The target is human endoribonuclease YbeY.

Target sequence: MSLVIRNLQRVIPIRRAPLRSKIEIVRRILGVQKFDLGIICVDNKNIQHINRIYRDRNVPTDVLSFPFHEHLKAGEFPQPDFPDDYNLGDIFLGVEYIFHQCKENEDYNDVLTVTATHGLCHLLGFTHGTEAEWQQMFQKEKAVLDELGRRTGTRLQPLTRGLFGGS

Starting binder sequence: SEEEARRRLREAREYAERVRRGGGSIDELIRKLRRLTAAYRRAGNFPELYNHLLAIIAAWAEARRGPSPERVRRVQRQLDEAIAAMRAIENQ

Co-folded model of the target and the binder:
Amino acid sequence: MSLVIRNLQRVIPIRRAPLRSKIEIVRRILGVQKFDLGIICVDNKNIQHINRIYRDRNVPTDVLSFPFHEHLKAGEFPQPDFPDDYNLGDIFLGVEYIFHQCKENEDYNDVLTVTATHGLCHLLGFTHGTEAEWQQMFQKEKAVLDELGRRTGTRLQPLTRGLFGGS
Amino acid sequence: SEEEARRRLREAREYAERVRRGGGSIDELIRKLRRLTAAYRRAGNFPELYNHLLAIIAAWAEARRGPSPERVRRVQRQLDEAIAAMRAIENQ
Repeated sequence: MSLVIRNLQRVIPIRRAPLRSKIEIVRRILGVQKFDLGIICVDNKNIQHINRIYRDRNVPTDVLSFPFHEHLKAGEFPQPDFPDDYNLGDIFLGVEYIFHQCKENEDYNDVLTVTATHGLCHLLGFTHGTEAEWQQMFQKEKAVLDELGRRTGTRLQPLTRGLFGGS
Repeated sequence: SEEEARRRLREAREYAERVRRGGGSIDELIRKLRRLTAAYRRAGNFPELYNHLLAIIAAWAEARRGPSPERVRRVQRQLDEAIAAMRAIENQ
């Protein structure tokens, strides 16, 4: 009910149930299970269009996040006054883009999970515009993914493992 | 529910038309649209409405950072397109 995953593309087969299961655990780890969250799986054409409108960049990308609470600082927990505002916002997940960037030694479903987790951190006010912000976000992502891996018996690494200094 | 989603759609469209006529506030419209998309997230008329919501949000954010006649016109264009889309959904 509070986590909705919609698949709006038919270019890449995706398995929503495994993704939902992992992201429900991530929401519990982050303490945000009370909040609605949307994950919208889109192809390159759609996410490129959104990226052009939102960031003035006419290229596809792996994820775009649209927070409901636009002015959160990293580490601040949303405390809405109204039930209707228990909403983190939406993550547009570029599943076609991610598929073509996925390395041979990577599990596509794990990469989707890591990318969605990255987007969820953005919804909670984490950014990477400065080196300090990047390190704070990376540390948060890694802590969440390490705990997710412990609970699921898998080993997950942040997608942005080279983001600082490499991206 | 579907009934709640349709009620929120009517409220959002009516407010959007008020904003188009120079009343109300775009910030309040954005809040109404976000609540509408949360309701429609479950109902399935999702992709078209999301694109219009995101277009309005992006155009408004750009206009706030550096107002210009071109940026204001972009906000109004996105608002007109969203109103048309909401009317189309209401008439289904």

Every structure and binding outcome here comes from computational prediction, not from measurement.

Q: The first candidate carries G44Y and A58M. Binder G44, in a loop, grazes target R6, and A58, in helix 3, rests against target Y54. Is this candidate predicted to bind worse than the starting sequence?

A: No, it is predicted to bind about the same. Tyrosine still only grazes R6, and methionine still lies against Y54, so the extra bulk seems to find no new partner. The starting design remains the parent sequence, on which the next candidate is built.

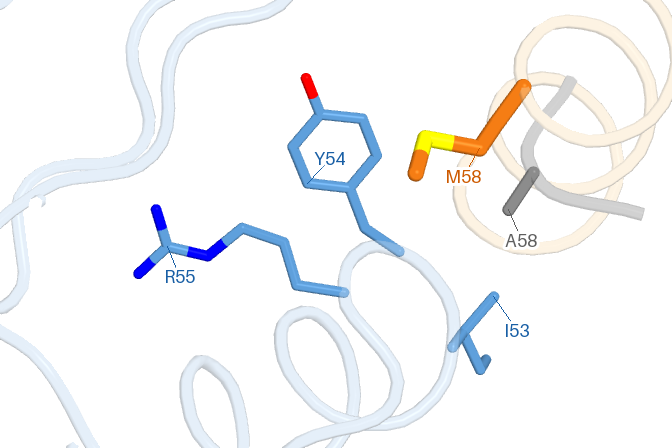
A58M near target I53, Y54 and R55, with the old side chain in gray, the new one in orange and target residues in blue. These views use one predicted model apiece and draw its polar contacts as dashes; some don't hold up in repeat predictions, and the text doesn't count them.

Q: Next come A43S and N51F. Binder loop residue A43 has no lasting target contact, and N51, in helix 3, just reaches target I50. Do these substitutions render the binder less effective in the model?

A: No, more effective, and both enter the parent sequence. S43 brushes target R6, while F51 packs against target N46, I50 and F92. An aromatic ring plausibly suits this largely nonpolar patch better than a small amide does, though its contribution cannot be separated from the serine's.

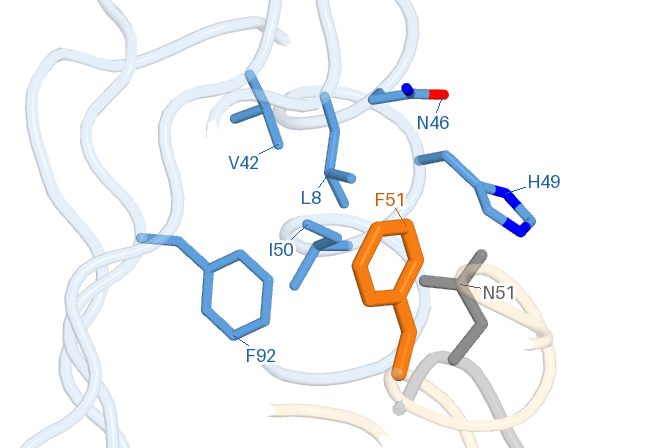
N51F among target L8, V42, N46, H49, I50 and F92.

Q: Consider R42D with A61N. Binder loop residue R42 has a backbone hydrogen bond with target R6, and A61, in helix 3, sits against target E70. Hypothetically, would the pair make binding worse or better?

A: Far better, by prediction, and both are kept. The binder shifts its pose, leaving D42 in faint contact with target V4 and R6, and N61 without a steady partner. Binder R8 gains a salt bridge to target D84, and binder R34 a hydrogen bond to the backbone of target P67. Against that, binder E4 nears the like-charged D84, and binder F51 and L54 leave target F92. The gain may come from the overall repositioning, since local contacts do not explain it.

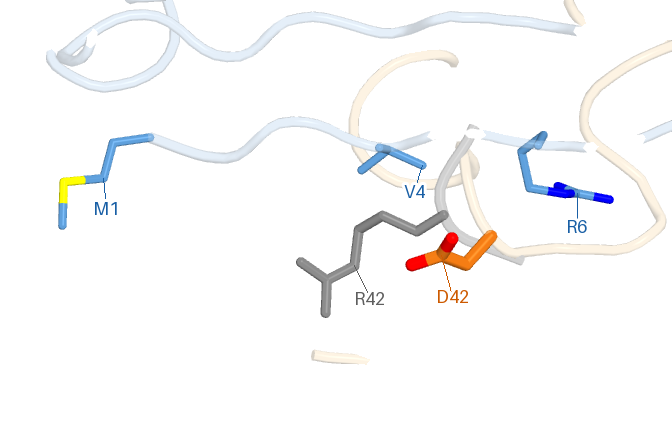
R42D beside target M1, V4 and R6.

Q: Binder R34, in helix 2, hydrogen-bonds to the backbone of target P67, lies against F68 and forms a salt bridge with E70. With R34V, is the binder expected to become less sticky toward the target?

A: Yes, far less sticky in the prediction, so the parent sequence keeps R34. Valine still touches F68 but can supply neither the hydrogen bond nor the salt bridge, and binder Y50 also loses contact with target F66 and D90. This site appears to need a long, positively charged side chain.

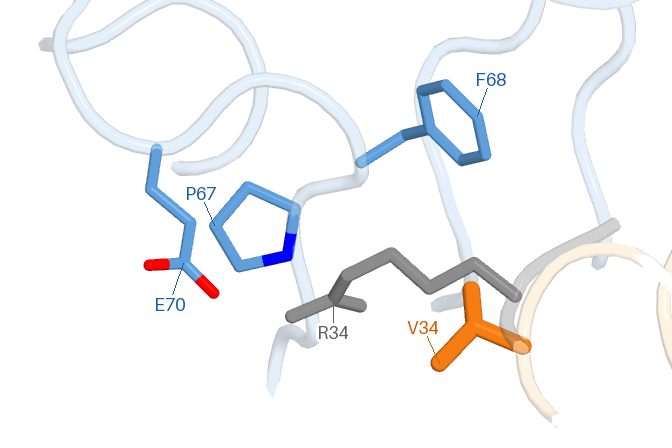
R34V beside target P67, F68 and E70.

Q: This candidate combines I30V in helix 2 with A88D in helix 4. Neither original binder residue has a steady target contact. Could you help me understand the effect on predicted recognition of the target?

A: Recognition looks essentially the same, and the parent sequence stands. V30 and D88 likewise stay out of steady contact, which probably explains the indifference, despite a few added contacts elsewhere.

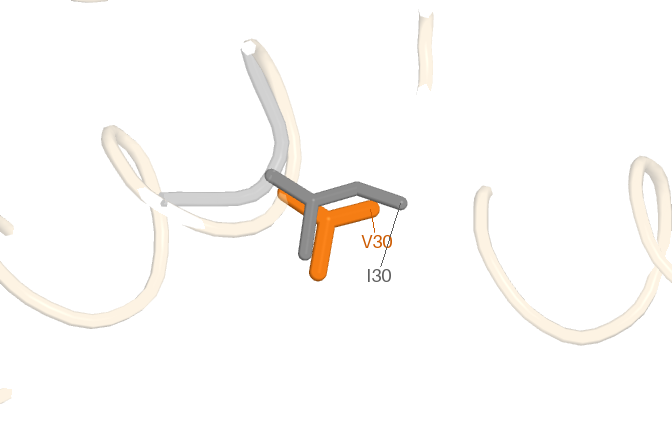
I30V, with no target residue close enough to be drawn.

Q: R34K returns to the binder's helix 2 arginine, which engages target P67, F68 and E70. Is the resulting binder predicted to be worse than the parent sequence?

A: No, it is predicted to bind better, and K34 is carried forward. Lysine keeps the E70 salt bridge and the packing against F68, and it hydrogen-bonds to the backbones of both P67 and F68. Neighbouring binder R35 also settles against F68. Unlike valine, lysine preserves the charge and most of the reach, and its compact tip may fit these backbone carbonyls better than arginine's flat one.

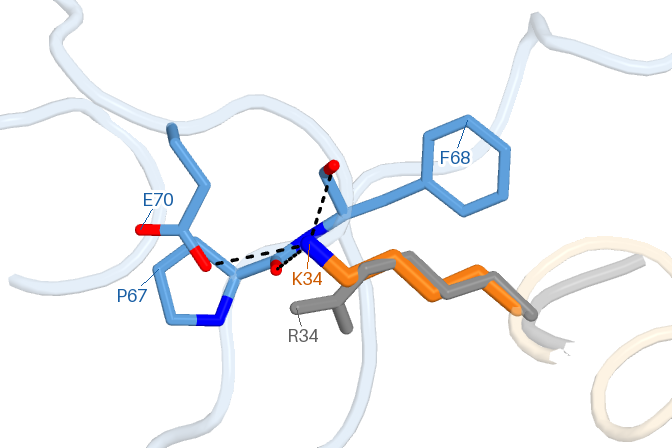
R34K beside target P67, F68 and E70.

Q: Now take two binder loop substitutions, R41N and G44W. R41 lies against target V4, L37 and G38, forms a salt bridge with D90, hydrogen-bonds to N87, and has backbone hydrogen bonds with R6 and G89. G44 only skims target R6. Does the pair make the binder less effective in the model?

A: Yes, far less effective, and neither is kept. The pose shifts, N41 contacts only target S2, and W44 finds no steady partner. Losing arginine's network is the likeliest cause, since asparagine is short and uncharged, but putting bulky tryptophan in place of a flexible glycine may also contribute.

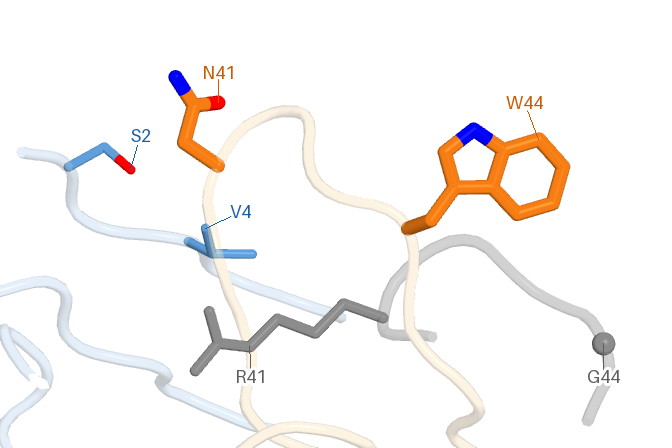
R41N and G44W near target S2 and V4, with the old binder laid onto the new pose.

Q: Suppose the binder takes D42R and I57M. Its loop residue D42 lightly touches target V4 and R6, and I57, in helix 3, leans on target Y54. Would predicted binding be worse or better?

A: Better, and both join the parent sequence. R42 packs against V4, M57 keeps the Y54 contact, and binder A58 now meets Y54 too. Flexible methionine may let the helix settle around that ring, though either substitution could be responsible. Evidently aspartate at 42 is not required to retain the earlier large gain.

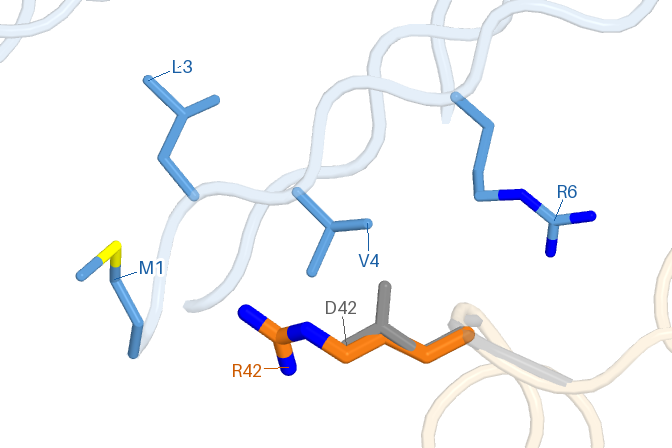
D42R near target M1, L3, V4 and R6.

Q: Binder L54, in helix 3, nestles against target Y54 and F66. I wonder what L54I does to how well the binder is predicted to recognise the target?

A: Recognition looks essentially unchanged, so leucine stays. Isoleucine touches the same aromatic residues, while a few contacts come and go elsewhere. The patch seems to accept either branching pattern in a nonpolar side chain of this size.

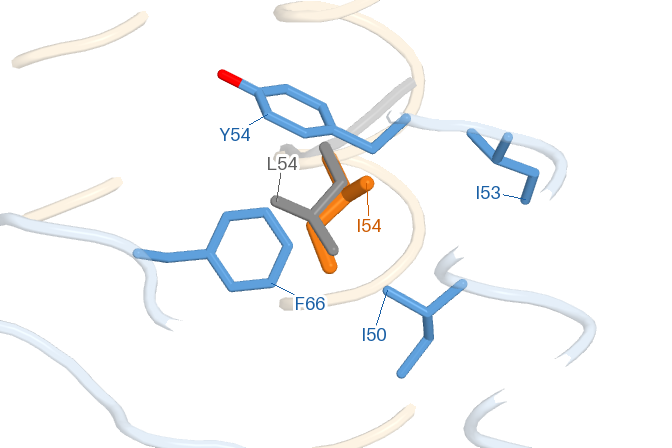
L54I among target I50, I53, Y54 and F66.

Q: Binder A38, in helix 2, makes only glancing contact with target N87. With the A38Q variant, does the modelled binder become less sticky?

A: No, it is about equally sticky, and the parent sequence keeps alanine. Glutamine hydrogen-bonds to target D36 and packs against D36 and N87, yet brings no clear benefit. Perhaps the new bond only repays the cost of shedding water and ordering a flexible side chain.

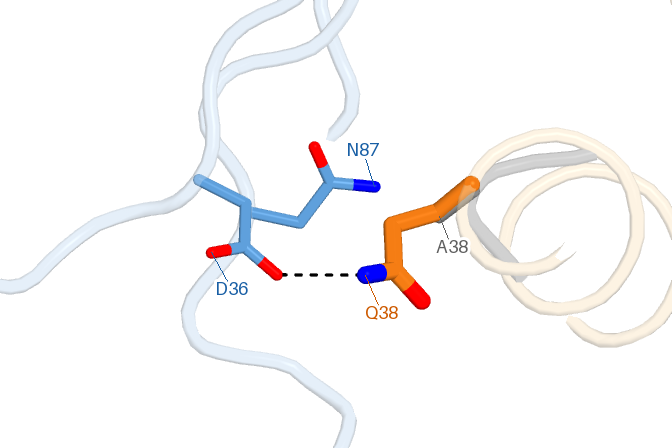
A38Q beside target D36 and N87.

Q: P47L changes a proline early in the binder's helix 3 that rests on target L8. Is this candidate predicted to be a worse binder than the parent sequence?

A: No, a better one, and L47 is adopted. Leucine also lies against L8, and neighbouring binder F46 gains contact with target F92. Leucine may fill this nonpolar spot more fully, or removing proline's rigid ring may let the helix adjust.

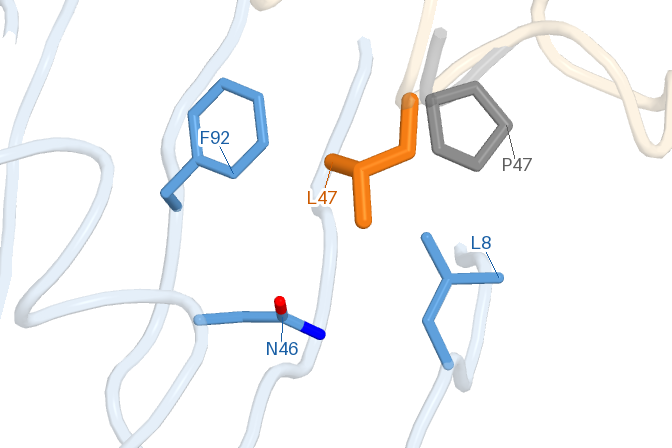
P47L near target L8, N46 and F92.

Q: L47I and Y50H both alter the binder's helix 3. L47 touches target L8, while Y50 packs against target F66, D90 and F92 and hydrogen-bonds to D90. Do they render the binder less effective, as modelled?

A: Yes, less effective, and both are dropped. I47 touches L8 and F92. H50 keeps F66, F92 and the hydrogen bond but no longer packs against D90. Elsewhere, binder F46 leaves F92, and binder R42 approaches the like-charged target R20. Histidine may be too polar for this aromatic patch, or isoleucine may crowd out F46, and the pairing leaves the cause open.

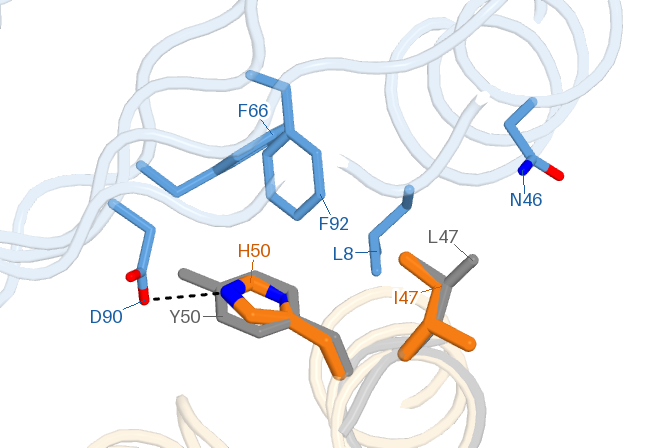
Y50H and L47I among target L8, N46, F66, D90 and F92.

Q: Binder loop residue G44 has no steady target contact in the current parent sequence. Hypothetically, would G44D make binding worse or better?

A: Neither, according to the prediction, and glycine is retained. Aspartate merely brushes target R6 without forming a salt bridge. Like the earlier tyrosine here, it seems too peripheral to help.

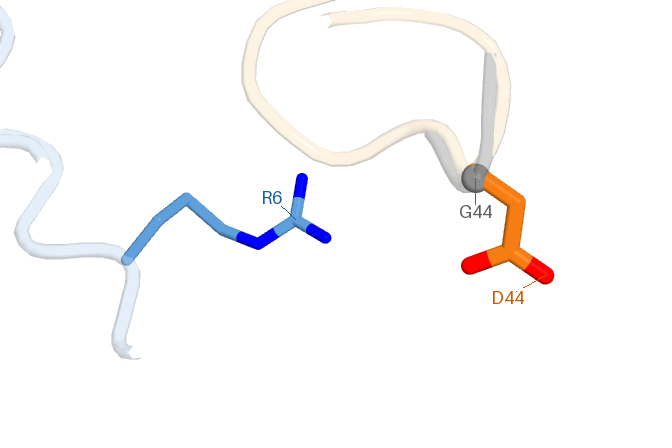
G44D near target R6.

Q: Y50M replaces the binder's helix 3 tyrosine, which lies against target F66, D90 and F92 and hydrogen-bonds to D90. Is this variant expected to be less sticky?

A: No, about equally sticky in the model, and the parent sequence is unchanged. Methionine gives up D90 but still packs against F66 and F92, while binder R42 gains a hydrogen bond to target S2. Covering those rings therefore seems more important than bonding to D90, which fits the histidine candidate faring worse despite keeping that bond.

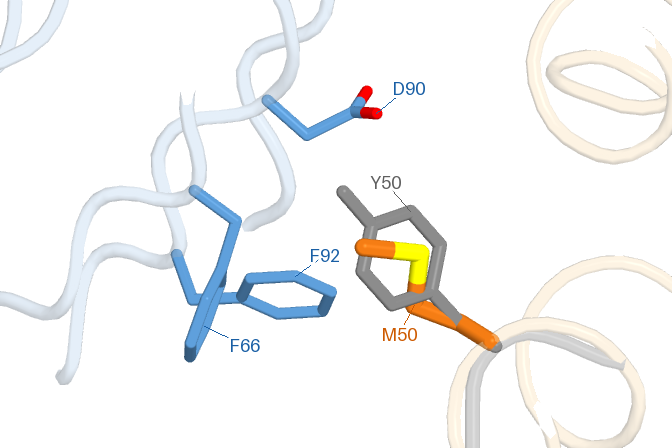
Y50M beside target F66, D90 and F92.

The best design overall is the P47L candidate, which differs from the start by R34K, A43S, P47L, N51F, I57M and A61N. It is predicted to bind far better than the start, and its interface is modelled with confidence.

Final binder sequence: SEEEARRRLREAREYAERVRRGGGSIDELIRKLKRLTAAYRRSGNFLELYFHLLAIMAAWNEARRGPSPERVRRVQRQLDEAIAAMRAIENQ

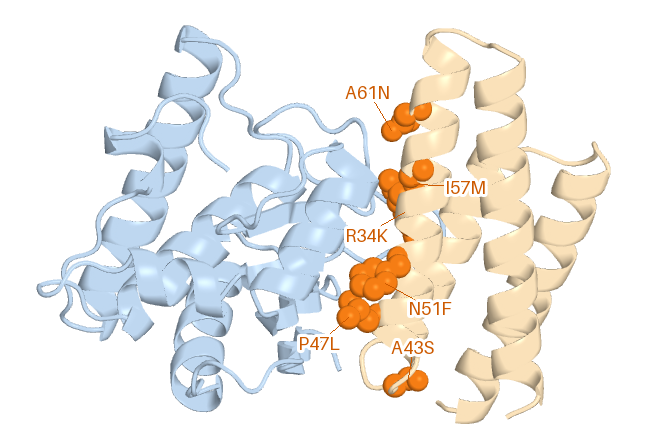
The whole final complex, with the target in pale blue, the binder in pale orange and side chains that differ from the start as orange spheres.

The predictions favor a binder with two positively charged anchors. At position 34, lysine does best of the residues tried, reaching target E70 and the backbones of P67 and F68. At 41, arginine ties together target V4, N87, D90 and their neighbours. Binder R8 and R35 add salt bridges to target D84 and D85, though neither is varied here.

Along helix 3, the predictions favor a broad nonpolar face. Binder F46 covers target I40 and F92, leucine at 47 meets L8, and tyrosine or methionine at 50 lies over F66 and F92. Phenylalanine at 51 ends up against target H49, I50 and I53. Leucine or isoleucine at 54 joins binder M57 and A58 around target Y54, to which binder N61 hydrogen-bonds in the final model.

They disfavor a short, uncharged residue at 34, as well as the pairs R41N with G44W and L47I with Y50H, and they give little reason to alter binder positions 30, 38, 44 or 88.